Client: The target is acyl-CoA thioesterase from unclassified Candidatus Arthromitus: MKSIRDIEVRYSETDQMGVVYHSNYLVWMEIGRTNFIKDIGFNMVDFERDGFLFPVYEMDIKFISPTRYDEKIYVETSIHKLSRVKMVYEQRILNDKNEEKTRAFVTIVCVTKDDFKITRFDRELKEFYDRCLKFLES

The starting binder is: MTSKIARLSAAGVEYDAHIEIDAERLRWRVTIVARTEEQSAVLIRHVERLAEQVIDRYARDFGVSIFGVRMRVHLADIGDPDSPPVLRIDPER

The two are predicted to dock like this:
């Protein structure tokens, strides 16, 4: 399954020449991950209420081409890897001509909110884990 | 191969990022360093924000195109979270 989220490039995200500051790609990818969670029937707020967070543990990012203010872009998000404590997203940022701007593998881990200890989300959030596993296998 | 250390901050705490640059392969490895187990737990919350700071500094500090570059950002001294802790056994060096 691939989740698609359109992104409106904001003037504040660009330099004086209309080129997007590259740290904004991380923000757009986070929006894409939030959208993926909603697309599969969950909400990050509910996880936090239940005492869990999914911080980014590591990133592997390839920067391919610049994004300009006048471009229409979208974030593509899918599951690349799933384990008992982590999920690896594959994310791409593309324009409306399907020209790739960046490609990344983003690893998140399940931690307890109170002490940030890595924990088993396959046990603690089993319904979510099983849903992710279903979409990884499809 | 070139190495740099960048001082980063999150939640009022300063961290070091060790940046290893392989210009021939267009690969950058960013290792964020925590000095204690307590700092490692806190640092995991801030990895994405610290990565943003490294990316922003690349555009300023190097004055070269980031395009074509593959950048890996990770924490030091934390192994694969799915693996048993092998650090309690004296690993081969």
């Amino acid at each position: 399954m691939k989740s698609i989220r359109d992104i409106e490039v904001r003037y504040s995200e660009t330099d004086q020449m209309g080129v997007v500051y590259h740290s904004n790609y991380l923000v757009w990818m986070e929006i894409g991950r939030t959208n993926f969670i909603k697309d599969i029937g969950f909400n990050m707020v509910d996880f936090e209420r239940d005492g869990f967070l999914f911080p980014v543990y590591e990133m592997d990012i390839k920067f391919i081409s610049p994004t300009r203010y006048d471009e229409k872009i979208y974030v593509e998000t899918s599951i690349h890897k799933l384990s008992r404590v982590k999920m690896v997203y594959e994310q791409r940022i593309l324009n409306d001509k399907n020209e790739e701007k960046t490609r990344a593998f983003v690893t998140i881990v399940c931690v307890t909110k109170d002490d940030f200890k890595i924990t088993r989300f396959d046990r603690e959030l089993k319904e979510f884990y099983d849903r992710c596993l279903k979409f990884l296998e499809s | 191969m070139t190495s740099k250390i960048a001082r980063l901050s999150a939640a009022g705490v300063e961290y070091d990022a060790h940046i290893e640059i392989d210009a021939e392969r267009l690969r950058w490895r960013v290792t964020i360093v925590a000095r204690t187990e307590e700092q490692s737990a806190v640092l995991i919350r801030h990895v994405e924000r610290l990565a943003e700071q490294v990316i922003d500094r690349y555009a300023r500090d190097f004055g070269v195109s980031i395009f074509g570059v593959r950048m890996r950002v990770h924490l030091a001294d934390i192994g694969d979270p799915d693996s048993p802790p092998v650090l309690r056994i004296d690993p081969e060096r």

Consultant: All structures and binding effects here are computed, not measured.

Client: The first candidate carries binder mutations M71Q+R72N. M71 pairs backbones with target I61 and touches F63, while R72 forms a salt bridge with target E58.

Consultant: The pair is predicted to be severely damaging, with no reliable binding mode. Burying a polar amide or losing the salt bridge could be responsible.

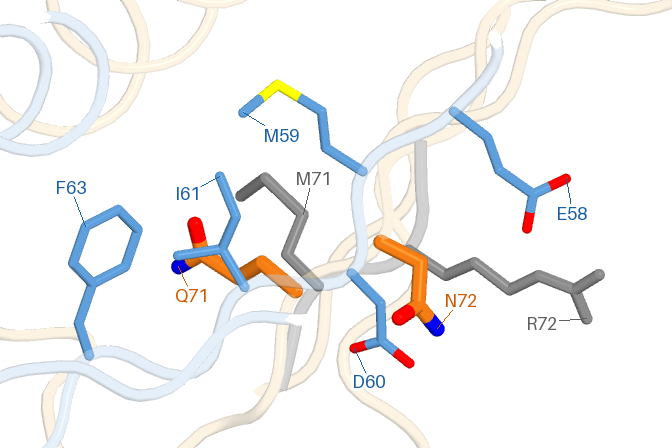
M71Q+R72N near target E58, I61 and F63, with old side chains gray, new ones orange and target residues blue. Throughout, dashed lines are the polar contacts of just the one model drawn; the description keeps to bonds found in a majority of the models.

Client: What about E52K+R70G+R72E? E52 rests against target S23 and L26, and the arginines pair with target D60 and E58.

Consultant: This candidate underperforms in silico, and its placement is uncertain. The target's acidic strand probably prefers positive neighbours, and glycine may loosen the binder's strand.

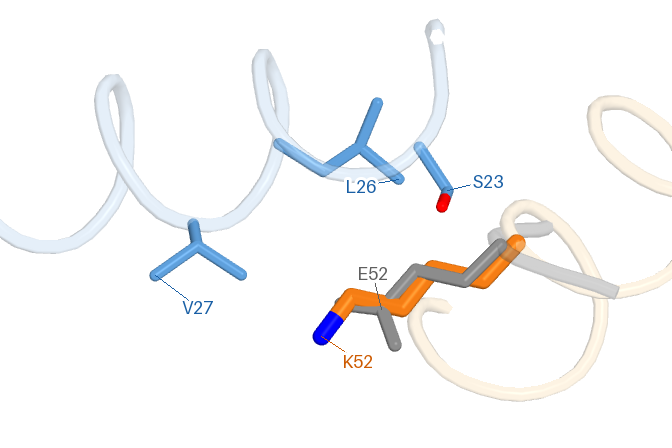
E52K beside target S23, L26 and V27.

Client: And E48Y+D80Y? Binder E48 bridges to target R33 and touches V56; D80 has no lasting contact.

Consultant: These mutations are expected to reduce affinity sharply. No convincing complex emerges, perhaps because bulky, neutral tyrosine cannot replace the charge facing target R33.

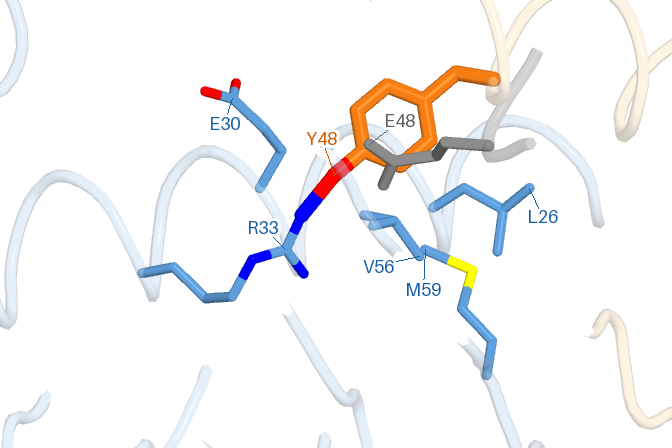
E48Y near target E30, R33 and V56.

Client: How does E48A+E52K+L75K fare? Besides those helix contacts with target R33, S23 and L26, it affects L75's packing against target Y57.

Consultant: It is predicted to weaken binding. The binder shifts, with K52 against target S23 and V27, A48 grazing target L26 and E30, and K75 grazing target F116. The lost salt bridge and leucine packing are plausible causes.

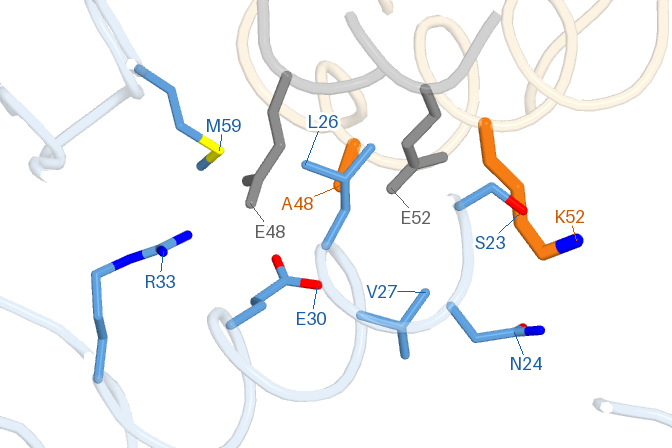
E48A+E52K near target S23, V27 and R33.

Client: Next is R45H+I66V+L75K. R45 touches target F116, loop residue I66 meets target H22 and F63, and L75 meets target Y57.

Consultant: It underperforms badly in silico and finds no dependable orientation. Packing may suffer at several separate sites, so no single mutation can be blamed.

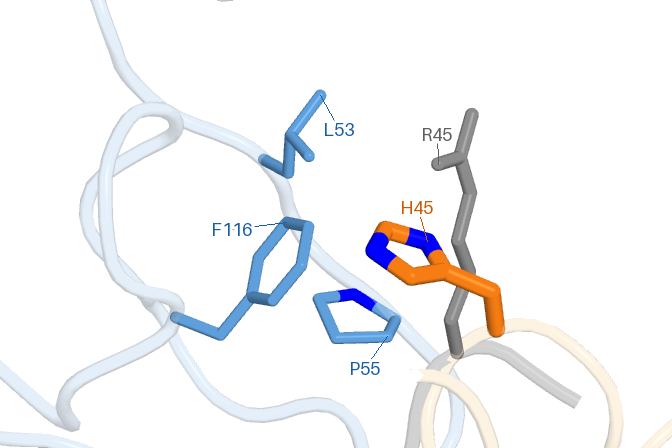
R45H beside target L53, P55 and F116.

Client: What of I55V+D82E? Helix residue I55 nestles against target H22, S23, L26 and F63; D82 lacks a steady partner.

Consultant: It is predicted to be tolerated, without displacing the incumbent. V55 loses target S23, and L75 loses target Y57, but valine keeps the other nonpolar contacts, which apparently suffice.

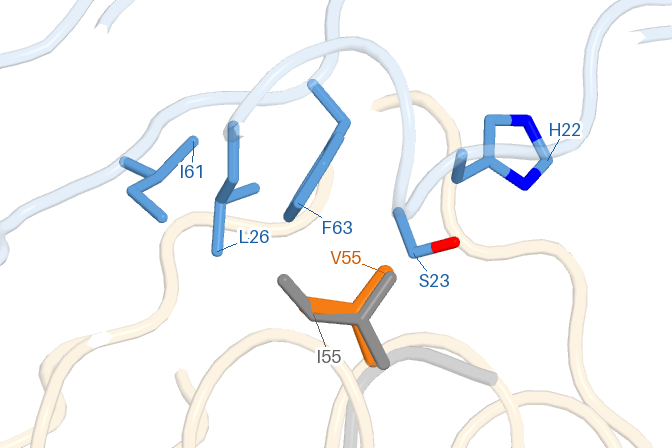
I55V among target H22, S23, L26 and F63.

Client: And A51G+I55K+D82R? This changes the same two positions, plus A51, which grazes target L26 and M59.

Consultant: Binding is predicted to weaken greatly, with no settled arrangement. Lysine would put charge into a largely nonpolar patch, and glycine may destabilize the helix.

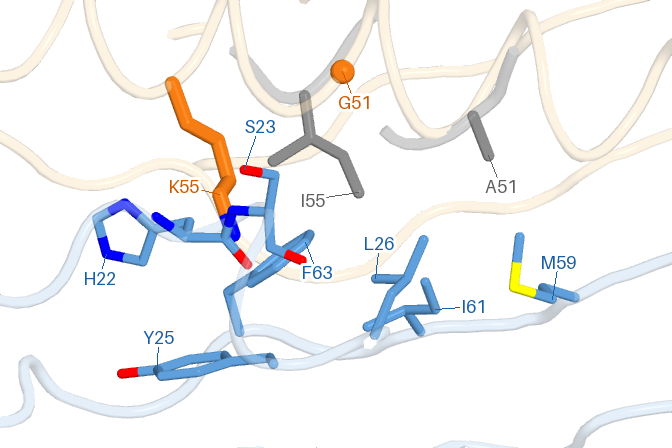
A51G+I55K, overlaid on the incumbent's pose, near target H22, L26 and F63.

Client: What happens with M71Q+V73T+L75F? On the binder's strand, M71 and V73 pair backbones with target I61 and M59, and L75 touches target Y57.

Consultant: The combination is predicted to be highly damaging, leaving no trustworthy complex. Backbone bonds remain chemically possible, so the side chains probably matter too; glutamine and threonine may be too polar here.

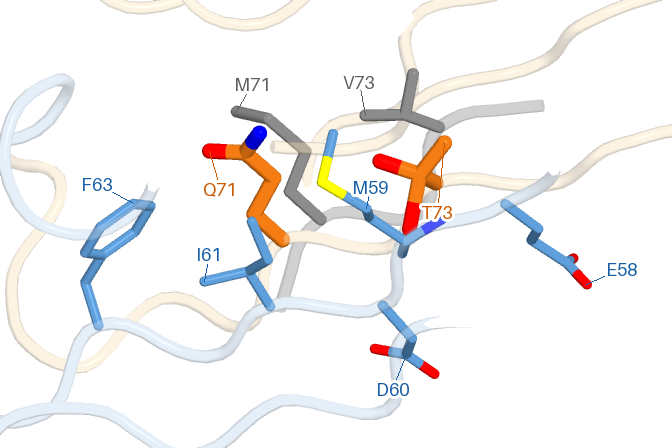
M71Q+V73T opposite target M59, I61 and F63.

Client: How about E48R+E52A+R70W? Binder E48 and R70 bridge to target R33 and D60, while E52 touches target S23 and L26.

Consultant: It is expected to reduce affinity. R48 now pairs with target E30, A52 retains target S23, and W70 spreads over target D60, I61, K62, R103 and F105. These gains seemingly cannot repay the original bridges and a lost backbone bond to target F63.

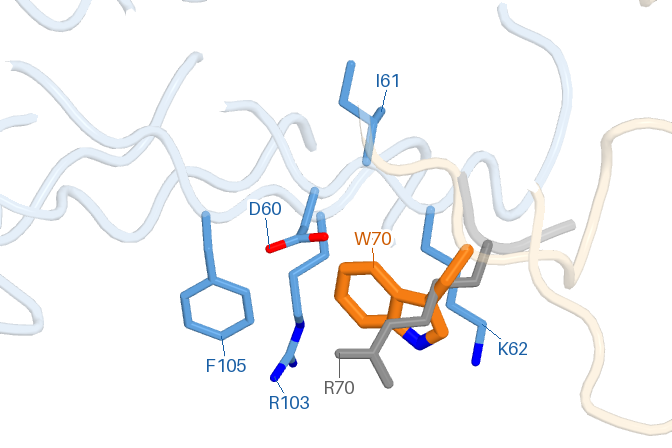
R70W near target D60, K62, R103 and F105.

Client: And A51R+F67Y+D82E? A51 brushes target L26 and M59, F67 lies against target H22 and F63 through P66, and D82 has no stable contact.

Consultant: In silico it underperforms heavily, with no clear docking position. Arginine may not fit at 51, or tyrosine's hydroxyl may disturb the loop.

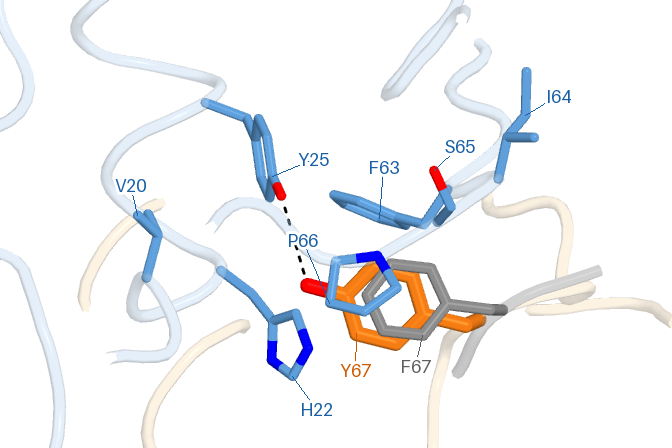
F67Y beside target H22, F63 and P66.

Client: What about F62L+I66P? Binder F62 makes no steady contact, while I66 leans on target H22 and F63.

Consultant: A large loss of affinity is expected, and the bound geometry is unresolved. Proline could distort the loop leading into the binder's pairing strand.

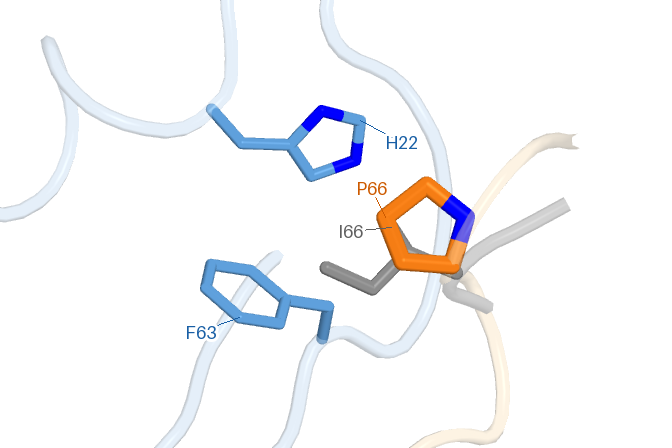
I66P near target H22 and F63.

Client: Then A41K+P81N? A41 skims target F116, and P81 has no regular partner.

Consultant: Predicted binding is essentially unchanged, so the incumbent stays. K41 only brushes target D115 and F116, probably too lightly to matter.

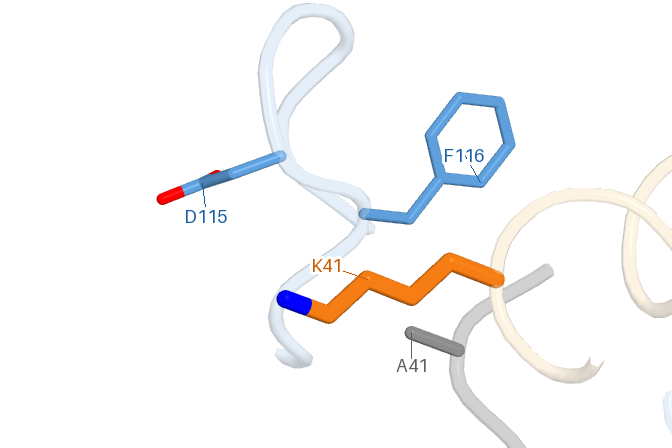
A41K beside target D115 and F116.

Client: How does E52R+F67V+R88Y compare? E52 touches target S23 and L26, F67 covers target H22 and F63 through P66, and R88 lacks steady contacts.

Consultant: It strongly outperforms in silico and becomes the incumbent. R52 adds target V27, V67 keeps only target P66, and R72 switches its bridge from target E58 to D60. Arginine's reach may help, though lysine also reaches target V27 in a losing candidate, so the contacts do not fully explain the gain.

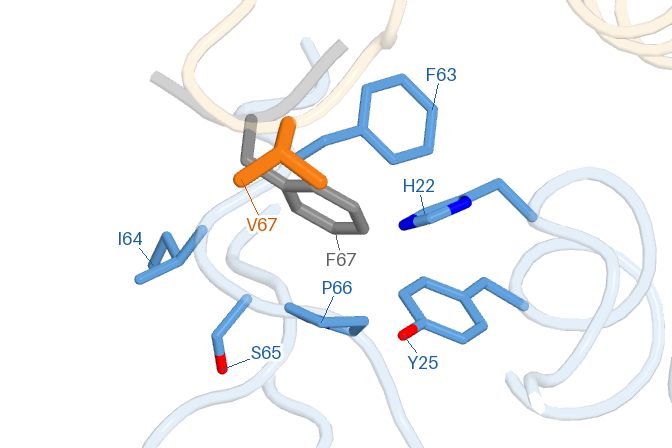
F67V near target H22, F63 and P66.

Client: From there, what about I44R+V47T+R70N? I44 contacts target P55, Y57, V109 and F116, V47 touches target V56, and R70 bridges to target D60.

Consultant: This is predicted to be damaging. T47 gains a hydrogen bond to the target V56 backbone, but R44 keeps only target P55 and F116, and N70 loses the bridge. The losses probably outweigh the new bond.

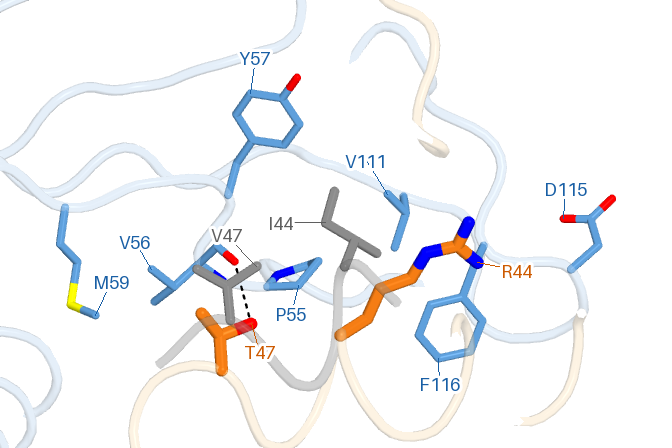
I44R+V47T near target P55, V56, Y57 and F116.

Client: And T31V+I55L+S83R? Only I55 has steady contacts, with target H22, S23, L26 and F63.

Consultant: It is predicted to strengthen binding greatly, and all three mutations carry forward. L55 touches the same residues, but the binder shifts, bringing R45 to target E48 and L53. Leucine's shape may encourage this seating, although its effect is not isolated.

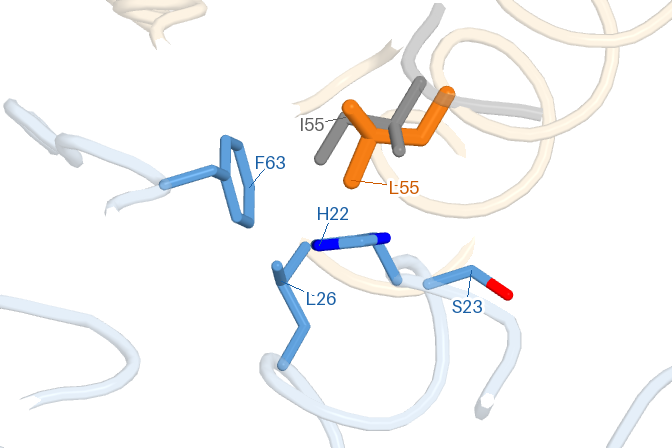
I55L among target H22, S23, L26 and F63.

Client: What of A51E+R70V+G79D? A51 grazes target L26, R70 pairs with target D60, and G79 shares a backbone bond with target F116.

Consultant: Affinity is expected to fall steeply, and no credible complex forms in the prediction. Crowding at 51, the missing bridge or lost glycine flexibility could each contribute.

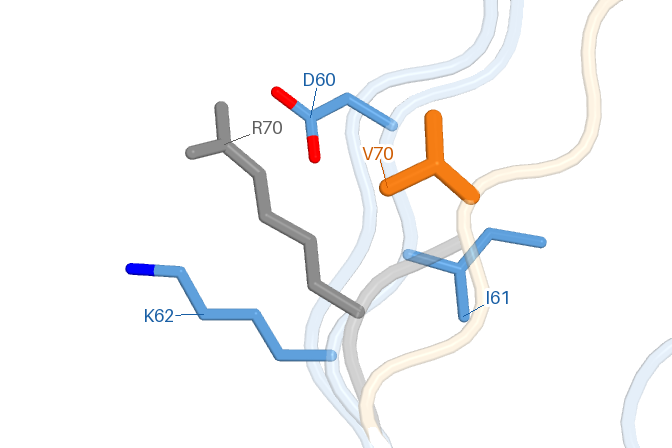
R70V, overlaid on the incumbent's pose, near target D60, I61 and K62.

Client: How about E48D+I78V? Binder E48 bridges to target R33 and touches V56 and M59; I78 contacts target P55, Y57, V111 and I118.

Consultant: The pair is predicted to be advantageous and is kept. D48 retains the bridge despite the like charge of nearby target E30, V78 makes only light contacts, and R70 gains target K62. Shorter side chains may ease the fit, but the contacts offer no clear explanation.

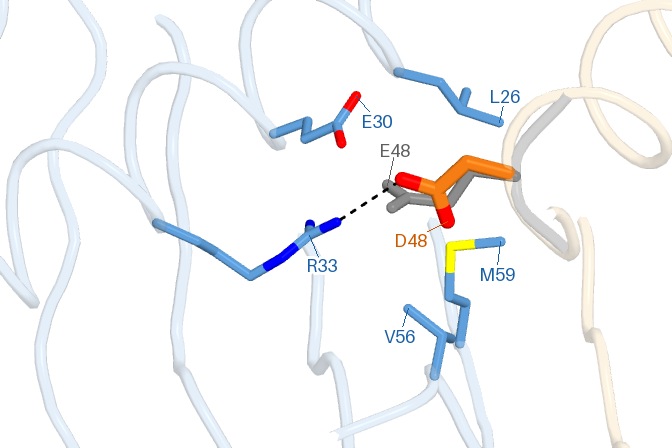
E48D near target E30, R33 and V56.

Client: Which design is best overall, and what does this target want?

Consultant: The best carries T31V+E48D+E52R+I55L+F67V+I78V+S83R+R88Y and far outperforms the start in silico: MTSKIARLSAAGVEYDAHIEIDAERLRWRVVIVARTEEQSAVLIRHVDRLARQVLDRYARDFGVSIVGVRMRVHLADVGDPDRPPVLYIDPER

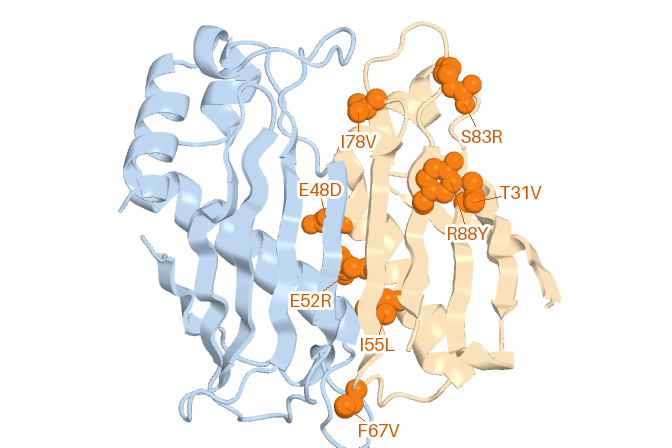
The final complex, with the target pale blue, the binder pale orange and side chains that differ from the start as orange spheres.

The predictions favor a binder strand, residues 68 to 75, paired along target Y57 to F63, with a helix packed alongside. On the strand, they favor nonpolar side chains at 71, 73 and 75, and arginines at 70 and 72 near target D60. On the helix, they favor nonpolar 44 and 47 against target P55 and V56, an acid at 48 facing target R33, and arginines at 45 and 52. Binder L55 and I66 suit the patch around target H22 and F63.

They disfavor charge at 55, replacing the small A51, proline at 66 and trading the salt bridges at 48 and 70 for other contacts. Because every candidate combines mutations, these individual preferences remain inferences.